Antibody Fv mutants against a HEAT repeat domain-containing protein from a Candidatus Melainabacteria bacterium

Target, HEAT repeat domain-containing protein: MLNQKDEEIRKKISIELCENLVYRLNPLQKKETKIGALIAIKNLIKESKINDPILENCLIDAIIDNDVEIRLLIHQIIKEIANPHIIELLKIKLNNDETNDSVKKEIEELLHSF
Starting antibody Fv, heavy then light variable domain, each numbered sequentially from its first residue: VH: EVQLQQSGPELVKPGASVKMSCKASGYIFTVSTMHWVKQKPGQGLEWIGYILALYDYTKYNEKFKGKATLTSDKSSSTAYMELSSLTSEDSAVYYCARDRTFGYWGQGTLVTVSA VL: DIVMTQSPATLSVTPGDRVSLSCRASQSVENALHWYRQKSHESPRLLIKYISVLMSGIPSRFSGSGSGSDFTLSINSVEPEDVGVYYCQNGLNYPYTFGSGTKLEIK

All structures and binding outcomes reported here are computed by a predictive model; none is measured.

Trial 1. When heavy I28K/V31G and light N31Q are introduced, the complex with the target is predicted to be far weaker, and the parent sequence stays in place. In the parent, heavy Ile28 and Val31, both in the first heavy CDR, lie against target Glu88, Leu89 and Ile92 and against Pro53, Ile54 and Asn57 respectively. The Val31 backbone also hydrogen-bonds to Asn57. Light Asn31 hydrogen-bonds to target Asn26 and contacts Leu28. The mutant has no reliable predicted placement, so its new contacts cannot be read. Exchanging one nonpolar side chain for a charged one and removing another probably costs nonpolar contact.

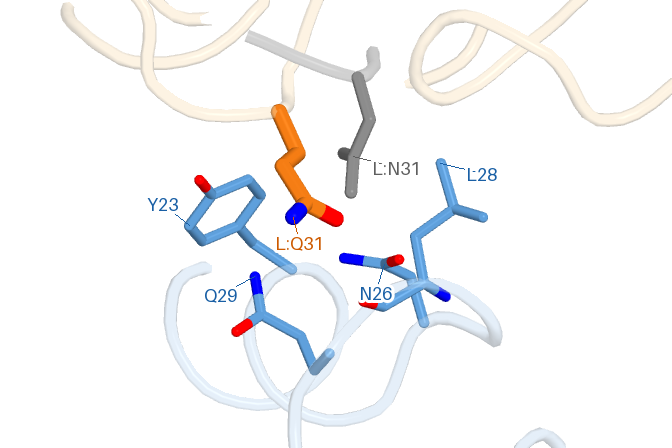
Close-up of light N31Q, with the old side chain in gray, the new one in orange and target Tyr23, Asn26, Leu28 and Gln29 in blue. The close-ups each come from a single predicted structure, whose polar contacts are dashed; the text goes by what most predictions agree on, which may be fewer bonds.

Trial 2. Evaluated: heavy Y27I/Y55R/Y104T. This mutant is predicted to bind far more weakly than the parent sequence, which is kept. Heavy Tyr55, in the second CDR, is the main contact affected: it packs against target Lys11, Asp52 and Ile54 and hydrogen-bonds to Asp52. Heavy Tyr27 and Tyr104 make only marginal contact, with Ile92 and with Asn96 and Glu98. The model does not settle on a trustworthy pose for the mutant. One likely factor is that arginine at 55 gives up an aromatic ring and brings positive charge towards Lys11.

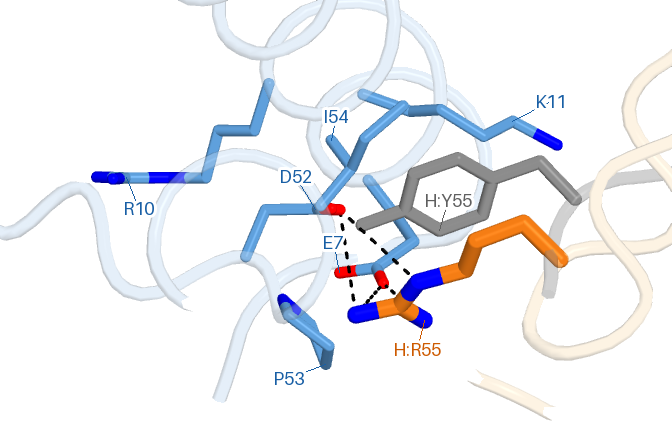
Close-up of heavy Y55R, with target Glu7, Arg10, Lys11, Asp52, Pro53 and Ile54 shown.

Trial 3. Status of heavy V31G with light E30P: predicted affinity is severely diminished versus the parent sequence, which remains the reference. Heavy Val31 again loses its side chain, and with it the means to cover target Pro53, Ile54 and Asn57. Light Glu30, in the first light CDR, hydrogen-bonds to target Tyr23 and packs on it. The mutant's pose is too uncertain to show what replaces these contacts. Glycine has no side chain to bury and proline's cannot hydrogen-bond, so both sites plausibly lose something, but the trial does not separate them.

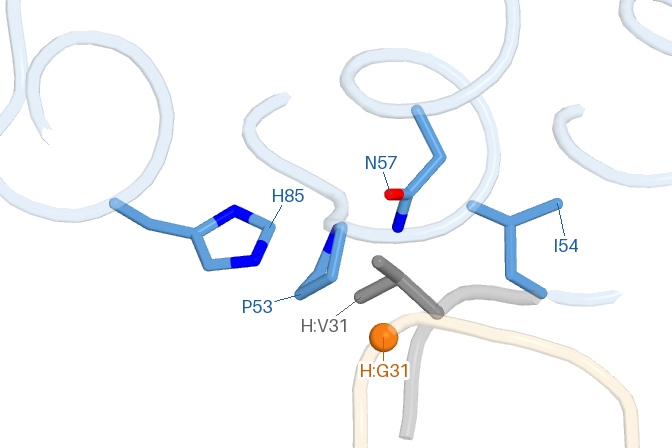
Close-up of heavy V31G, with target Pro53, Ile54, Asn57 and His85 shown.

Trial 4. The heavy L52V/G103K mutant's engagement with the target likely intensifies, and it becomes the new parent sequence. Heavy Leu52, in the second CDR, packs on target Ile15 and Ile54; the smaller Val52 keeps only Ile15. Heavy Gly103, in the third CDR, has no steady target contact, whereas Lys103 packs on target Glu98 and forms a salt bridge with it. The new pairing of opposite charges may outweigh the nonpolar contact given up at 52, although the two mutations are not tested apart.

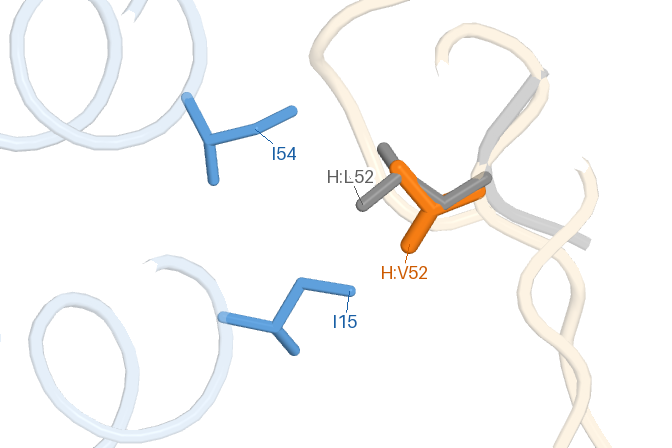
Close-up of heavy L52V, with target Ile15 and Ile54 shown.

Trial 5. When heavy T33R/L54K/R100F is introduced, the complex with the target is predicted to be tighter, and this mutant is carried forward. Heavy Thr33 has no steady contact; Arg33 forms a salt bridge with target Glu19, packs on it, and hydrogen-bonds to the backbone of Ile15. At 54, leucine's contact with Pro53 and Ile54 narrows to Pro53 alone with lysine. Heavy Arg100 only grazes Cys18, Val22 and Cys58, while Phe100 packs on all three and on Glu19. Charge pairing at 33 and a nonpolar ring at 100 both suit their surroundings, so either or both may account for the gain.

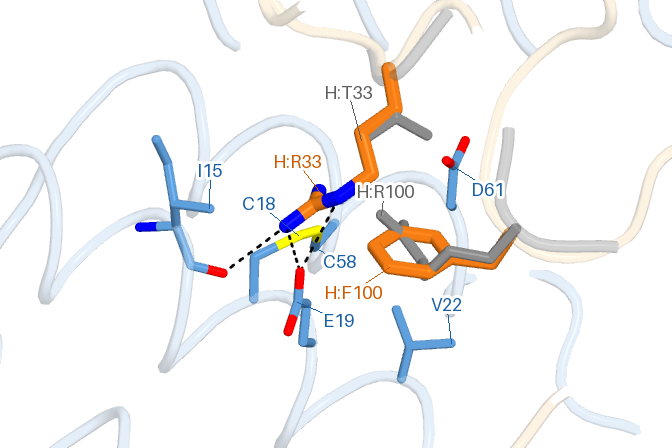
Close-up of heavy T33R and R100F, with target Ile15, Cys18, Glu19, Val22, Cys58 and Asp61 shown.

Trial 6. Evaluated: light Y50F/S52F. This mutant is predicted to bind far more weakly than the parent sequence, which is retained. Both residues belong to the second light CDR. Light Phe50 still packs on target Asn26 and Pro27, as Tyr50 does, and Phe52 packs on Leu28, which Ser52 only grazes. On contacts alone the mutant looks no poorer than its parent, so the listed interactions do not explain the large predicted loss.

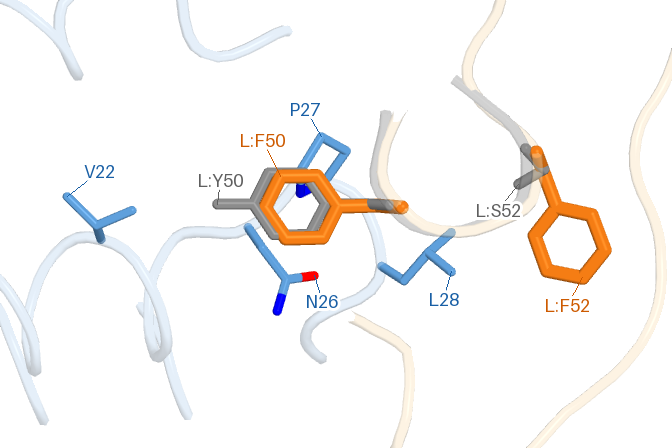
Close-up of light Y50F and S52F, with target Val22, Asn26, Pro27 and Leu28 shown.

Trial 7. Status of heavy G26N/S32R/Y55R: predicted affinity is greatly diminished versus the parent sequence, which stands. Heavy Asn26 finds no steady contact. Arg32 exchanges serine's hydrogen bond to target Asn57 for a salt bridge with Asp61. Arg55 forms a salt bridge with Asp52, packs on Lys11 and Ile15, and makes a backbone hydrogen bond to Lys11, but tyrosine's contact with Ile54 is gone. Elsewhere, heavy Lys103 no longer packs on Glu98, while heavy Tyr57 reaches Lys12 and light Tyr50 reaches Leu28. The new salt bridges evidently do not compensate in the model, perhaps because arginine at 55 places positive charge beside Lys11.

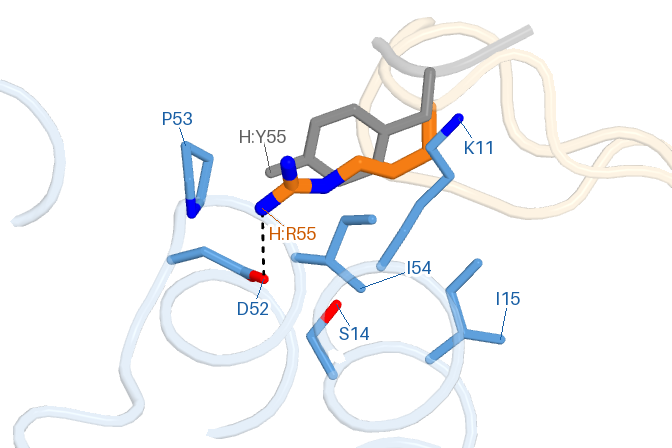
Close-up of heavy Y55R, with target Lys11, Ser14, Ile15, Asp52, Pro53 and Ile54 shown.

Trial 8. The heavy S32N/R33T/K54L mutant's engagement with the target likely fades, and by a wide margin; the parent sequence is unchanged. Heavy Asn32 preserves the hydrogen bond to target Asn57, and Leu54 packs on both Pro53 and Ile54, one residue more than Lys54. Thr33, however, has no steady contact, so the salt bridge with Glu19 and the hydrogen bond to the Ile15 backbone disappear. Heavy Phe100 also loses its packing on Cys18 and Val22. The lost charge pairing at 33 is the likeliest cause, since the other two sites hold their contacts.

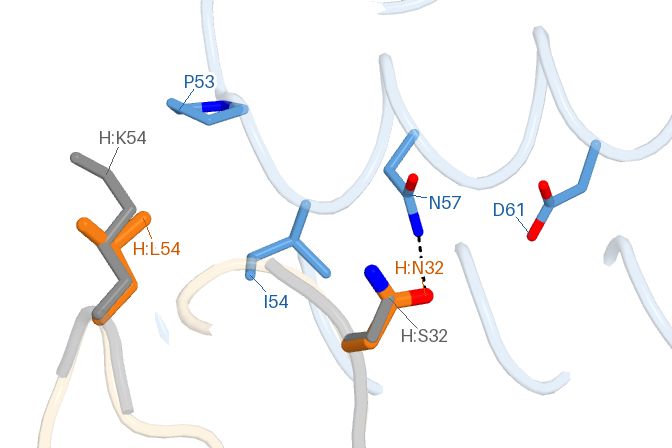
Close-up of heavy S32N and K54L, with target Pro53, Ile54, Asn57 and Asp61 shown.

Trial 9. When heavy R33F/Y104R and light I51V are introduced, the complex with the target is predicted to be weaker, and the parent sequence is kept. Heavy Phe33 packs on target Ile15, Cys18 and Ile54 but cannot pair with the charge of Glu19. Heavy Lys59 forms a salt bridge with Glu19 instead, and heavy Tyr50 packs there. Heavy Arg104 remains marginal, and light Val51 makes less of Leu28 than isoleucine does. Phe100 loses Cys18, Lys103 loses its packing on Glu98, and light Tyr94 loses its hydrogen bond to Glu19. Nonpolar contact at 33 seems a poor substitute for charge pairing, though the companion mutations may contribute.

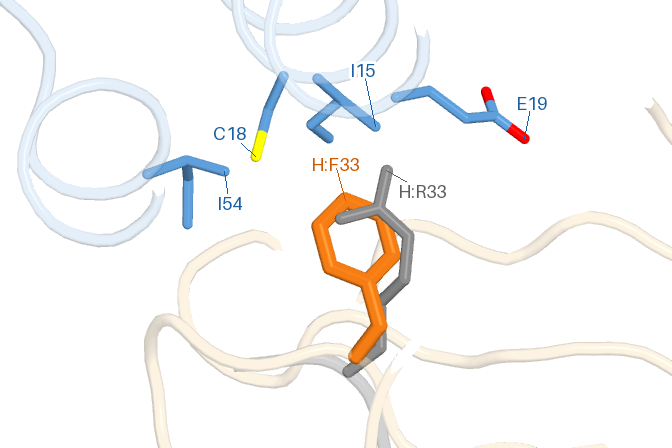
Close-up of heavy R33F, with target Ile15, Cys18, Glu19 and Ile54 shown.

Trial 10. Evaluated: heavy K54G with light L92T. This mutant is predicted to bind more weakly than the parent sequence, which is retained. Heavy Gly54 has no steady contact where Lys54 packs on target Pro53. Light Thr92, in the third light CDR, only grazes Tyr23, on which leucine packs. Heavy Lys103 also stops packing on Glu98. Two new interactions, a hydrogen bond from heavy Tyr55 to the Ile54 backbone and a salt bridge between light Lys49 and Glu98, do not restore the balance. Both replacements are smaller, which probably leaves target surface uncovered.

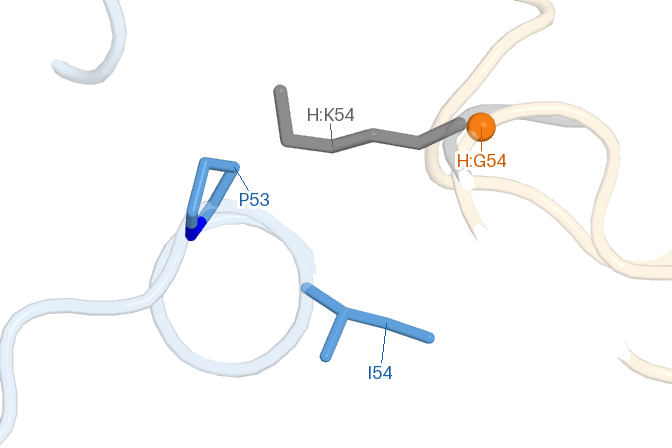
Close-up of heavy K54G, with target Pro53 and Ile54 shown.

Trial 11. Status of light N31A/L92Y: predicted affinity is retained from the parent sequence, which is not replaced. Light Ala31 gives up the hydrogen bond to target Asn26 and firm contact with Leu28, touching Tyr23, Asn26 and Leu28 only lightly. Light Tyr92 has no steady contact, whereas Leu92 packs on Tyr23. These losses look unfavorable, yet the predicted outcome hardly moves. The original contacts may therefore contribute little, or one change may mask the other.

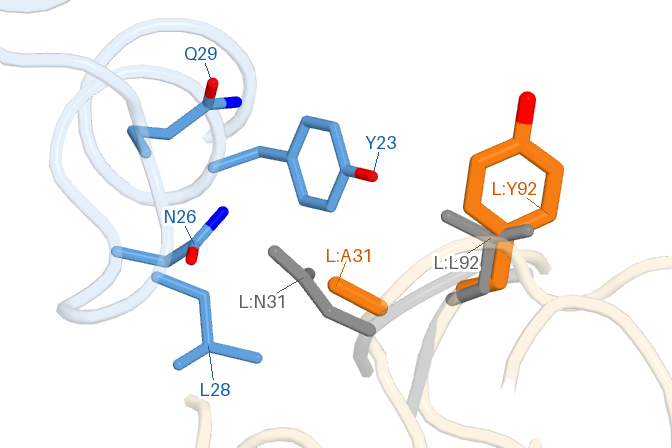
Close-up of light N31A and L92Y, with target Tyr23, Asn26, Leu28 and Gln29 shown.

Trial 12. The heavy Y27V/K54I/Y55R mutant's engagement with the target likely fades, again by a wide margin, and the parent sequence holds. Heavy Val27 touches target Ile92 as lightly as tyrosine does. Ile54 packs on Pro53 and Ile54, a slight extension of lysine's contact. Arg55 forms a salt bridge with Asp52 and packs on Lys11 and Ile15, but no longer covers Ile54 or keeps tyrosine's hydrogen bond to Asp52. Heavy Tyr57 gains Lys12. As the other sites keep their contacts, the exchange of an aromatic ring for positive charge near Lys11 is the likeliest problem.

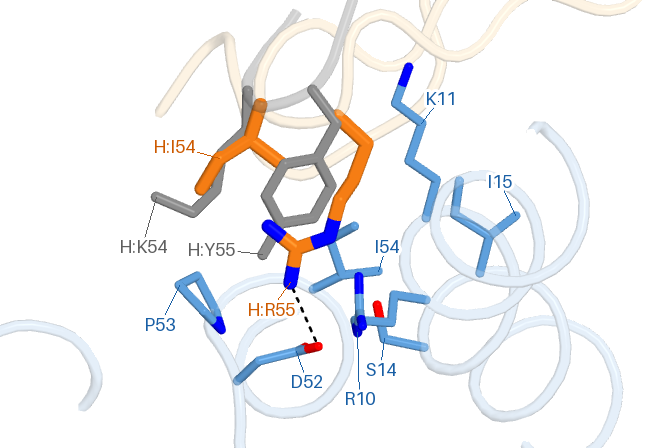
Close-up of heavy K54I and Y55R, with target Arg10, Lys11, Ser14, Ile15, Asp52, Pro53 and Ile54 shown.

Trial 13. When heavy S32Y and light E30D/A32V are introduced, the complex with the target is predicted to be tighter, and this mutant becomes the parent sequence. Heavy Ser32 offers one hydrogen bond to target Asn57; Tyr32 hydrogen-bonds to both Asn57 and Asp61 and packs on them. Light Asp30 preserves glutamate's hydrogen bond to Tyr23 and its packing there. Light Val32 packs on Tyr23, where alanine has no steady contact, and light Tyr50 now reaches Leu28. Larger side chains at heavy 32 and light 32 plausibly add contact, but their shares cannot be separated.

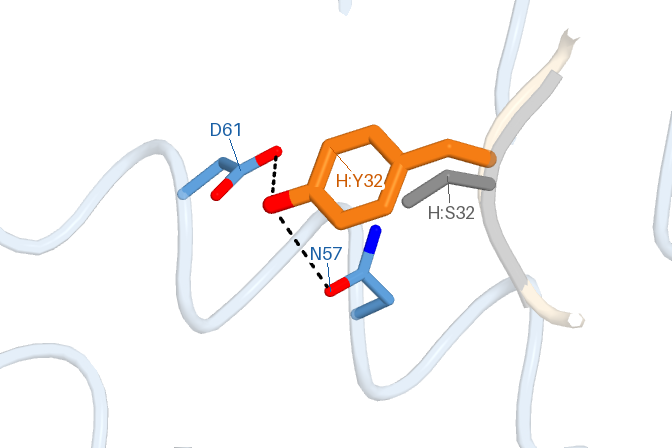
Close-up of heavy S32Y, with target Asn57 and Asp61 shown.

Trial 14. Evaluated: heavy Y57L with light Y50F/S52Y. This mutant is predicted to bind far more weakly than the parent sequence, which is kept. Heavy Tyr57 packs on target Lys12 and Ile15, light Tyr50 on Asn26, Pro27 and Leu28, and light Ser52 only brushes Leu28. No dependable arrangement of the mutant emerges, so the fate of these contacts is unknown. The loss cannot be assigned to one site, and the parent contacts alone do not explain its size.

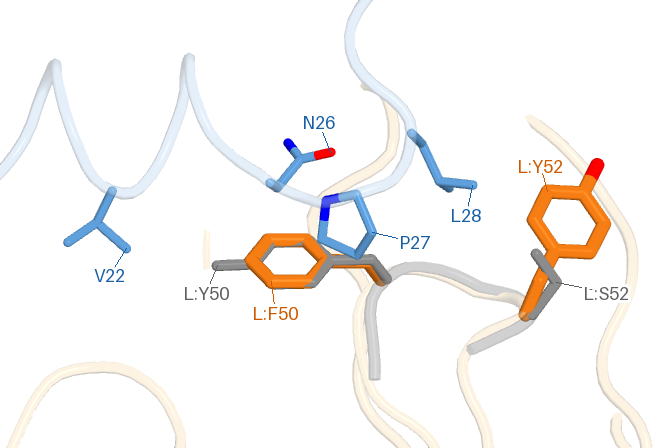
Close-up of light Y50F and S52Y, with target Val22, Asn26, Pro27 and Leu28 shown.

Trial 15. Status of light N31Y/Y50W/S52D: predicted affinity is heavily diminished versus the parent sequence, which stays. Light Asn31 hydrogen-bonds to target Asn26 and packs on Leu28, beside the Tyr50 contacts with Asn26, Pro27 and Leu28. The mutant's position on the target is not predicted with confidence. Larger aromatic side chains at both 31 and 50 may crowd this small patch, although S52D could also play a part.

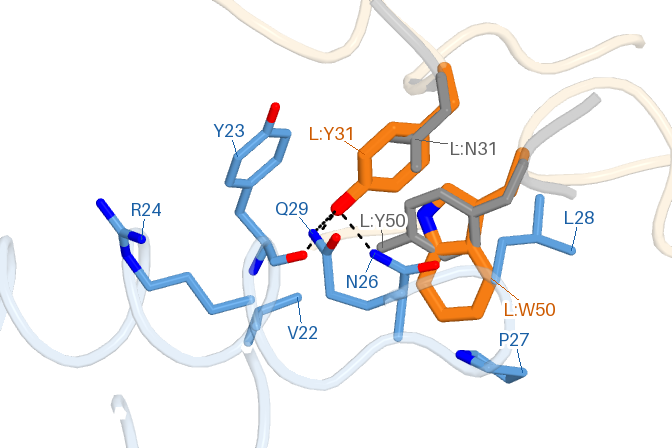
Close-up of light N31Y and Y50W, with target Val22, Tyr23, Arg24, Asn26, Pro27, Leu28 and Gln29 shown.

Trial 16. The heavy Y32F and light I51L/Y94F mutant's engagement with the target likely fades, and the parent sequence is retained. Heavy Phe32 still packs on target Asn57 but loses both hydrogen bonds and its contact with Asp61. Light Phe94 only grazes Glu19, to which tyrosine hydrogen-bonds. Light Leu51 packs on Leu28 just as isoleucine does. Light Asp30 stops packing on Tyr23 and light Tyr50 on Leu28, while the heavy Val31 backbone gains a hydrogen bond to Asn57. Phenylalanine lacks tyrosine's hydroxyl, so lost polar contact at one or both sites probably underlies the decline.

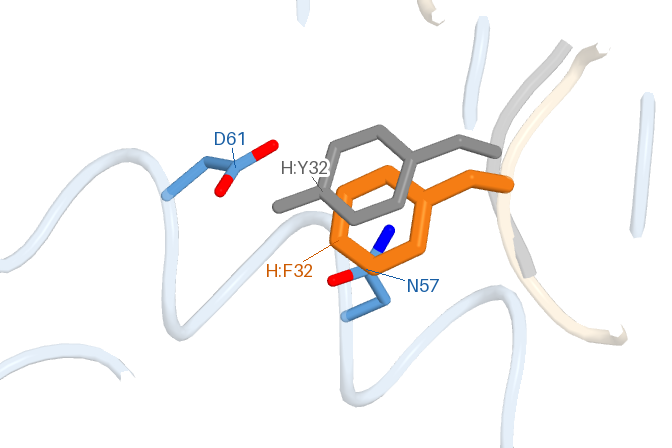
Close-up of heavy Y32F, with target Asn57 and Asp61 shown.

Trial 17. When heavy V31T/K54Y is introduced, the complex with the target is predicted to be no different, and the parent sequence is not replaced. Heavy Thr31 keeps valine's packing on target Pro53 and Ile54, and exchanges packing on Asn57 for hydrogen bonds from both its backbone and its side chain. Heavy Tyr54 packs on Pro53 and Ile54, as Lys54 does in this parent. The preserved contacts fit the unchanged outcome.

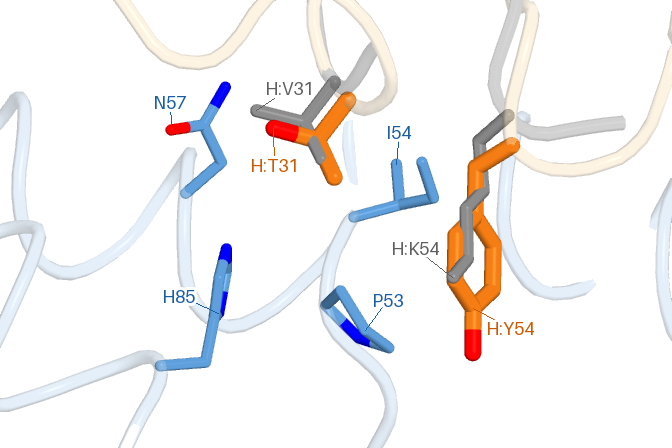
Close-up of heavy V31T and K54Y, with target Pro53, Ile54, Asn57 and His85 shown.

Trial 18. Evaluated: light D30Y/Y94W. This mutant is predicted to bind far more weakly than the parent sequence, which remains in place. Light Asp30 hydrogen-bonds to target Tyr23 and packs on it; light Tyr94 does the same with Glu19. The mutant's pose is not reliable enough to show whether either contact survives. Both replacements are larger, and the added bulk may not fit, but the trial does not tell the two sites apart.

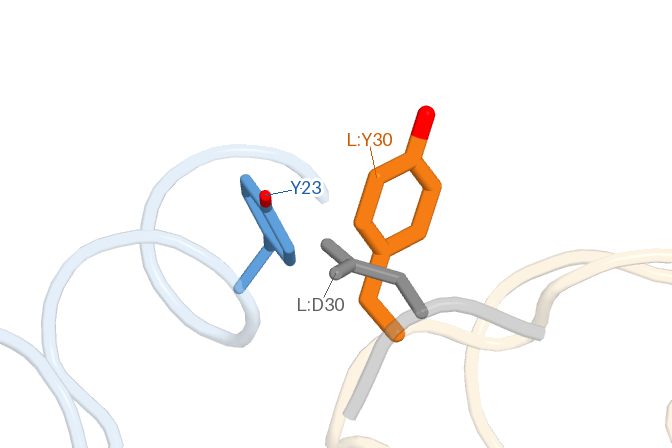
Close-up of light D30Y, with target Tyr23 shown.

The overall best is the mutant from trial 13, predicted to bind far more strongly than the starting antibody. It carries heavy S32Y/T33R/L52V/L54K/R100F/G103K and light E30D/A32V.

Best sequence, heavy then light: VH: EVQLQQSGPELVKPGASVKMSCKASGYIFTVYRMHWVKQKPGQGLEWIGYIVAKYDYTKYNEKFKGKATLTSDKSSSTAYMELSSLTSEDSAVYYCARDFTFKYWGQGTLVTVSA VL: DIVMTQSPATLSVTPGDRVSLSCRASQSVDNVLHWYRQKSHESPRLLIKYISVLMSGIPSRFSGSGSGSDFTLSINSVEPEDVGVYYCQNGLNYPYTFGSGTKLEIK

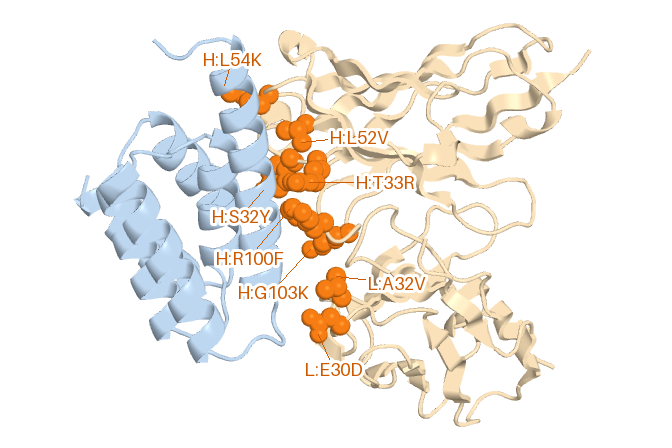
The whole final complex, with the target in pale blue, the binder in pale orange and the side chains that differ from the start as orange spheres.

Taken together, the predictions favor a heavy chain that matches the target's acidic and nonpolar patches in turn. Position 33 favors arginine, facing Glu19: threonine and phenylalanine both accompany losses. Position 103 suits lysine, opposite Glu98, and position 100 suits phenylalanine, against Cys18 and Val22, though each was gained alongside other mutations. Position 32 favors tyrosine, which combines a ring with hydrogen bonds to Asn57 and Asp61. Position 55 should stay tyrosine: all three mutants with arginine there are far weaker, even where a salt bridge with Asp52 forms. Position 31 needs a side chain, with valine or threonine acceptable and glycine best avoided. Position 54 accepts lysine or tyrosine against Pro53 and Ile54, while glycine leaves them uncovered.

On the light chain, position 30 favors a small acidic residue near Tyr23; proline and tyrosine both appear in much weaker mutants. Position 94 favors tyrosine, facing Glu19, over phenylalanine or tryptophan. Tyrosine at 50 and serine at 52 are best left alone, because every mutant altering them together is far weaker, for reasons the contacts do not fully show. Positions 31 and 92 look more forgiving, since alanine and tyrosine there, introduced together, leave the prediction unchanged. Most mutations were tested in company, so these preferences remain provisional until each is examined alone.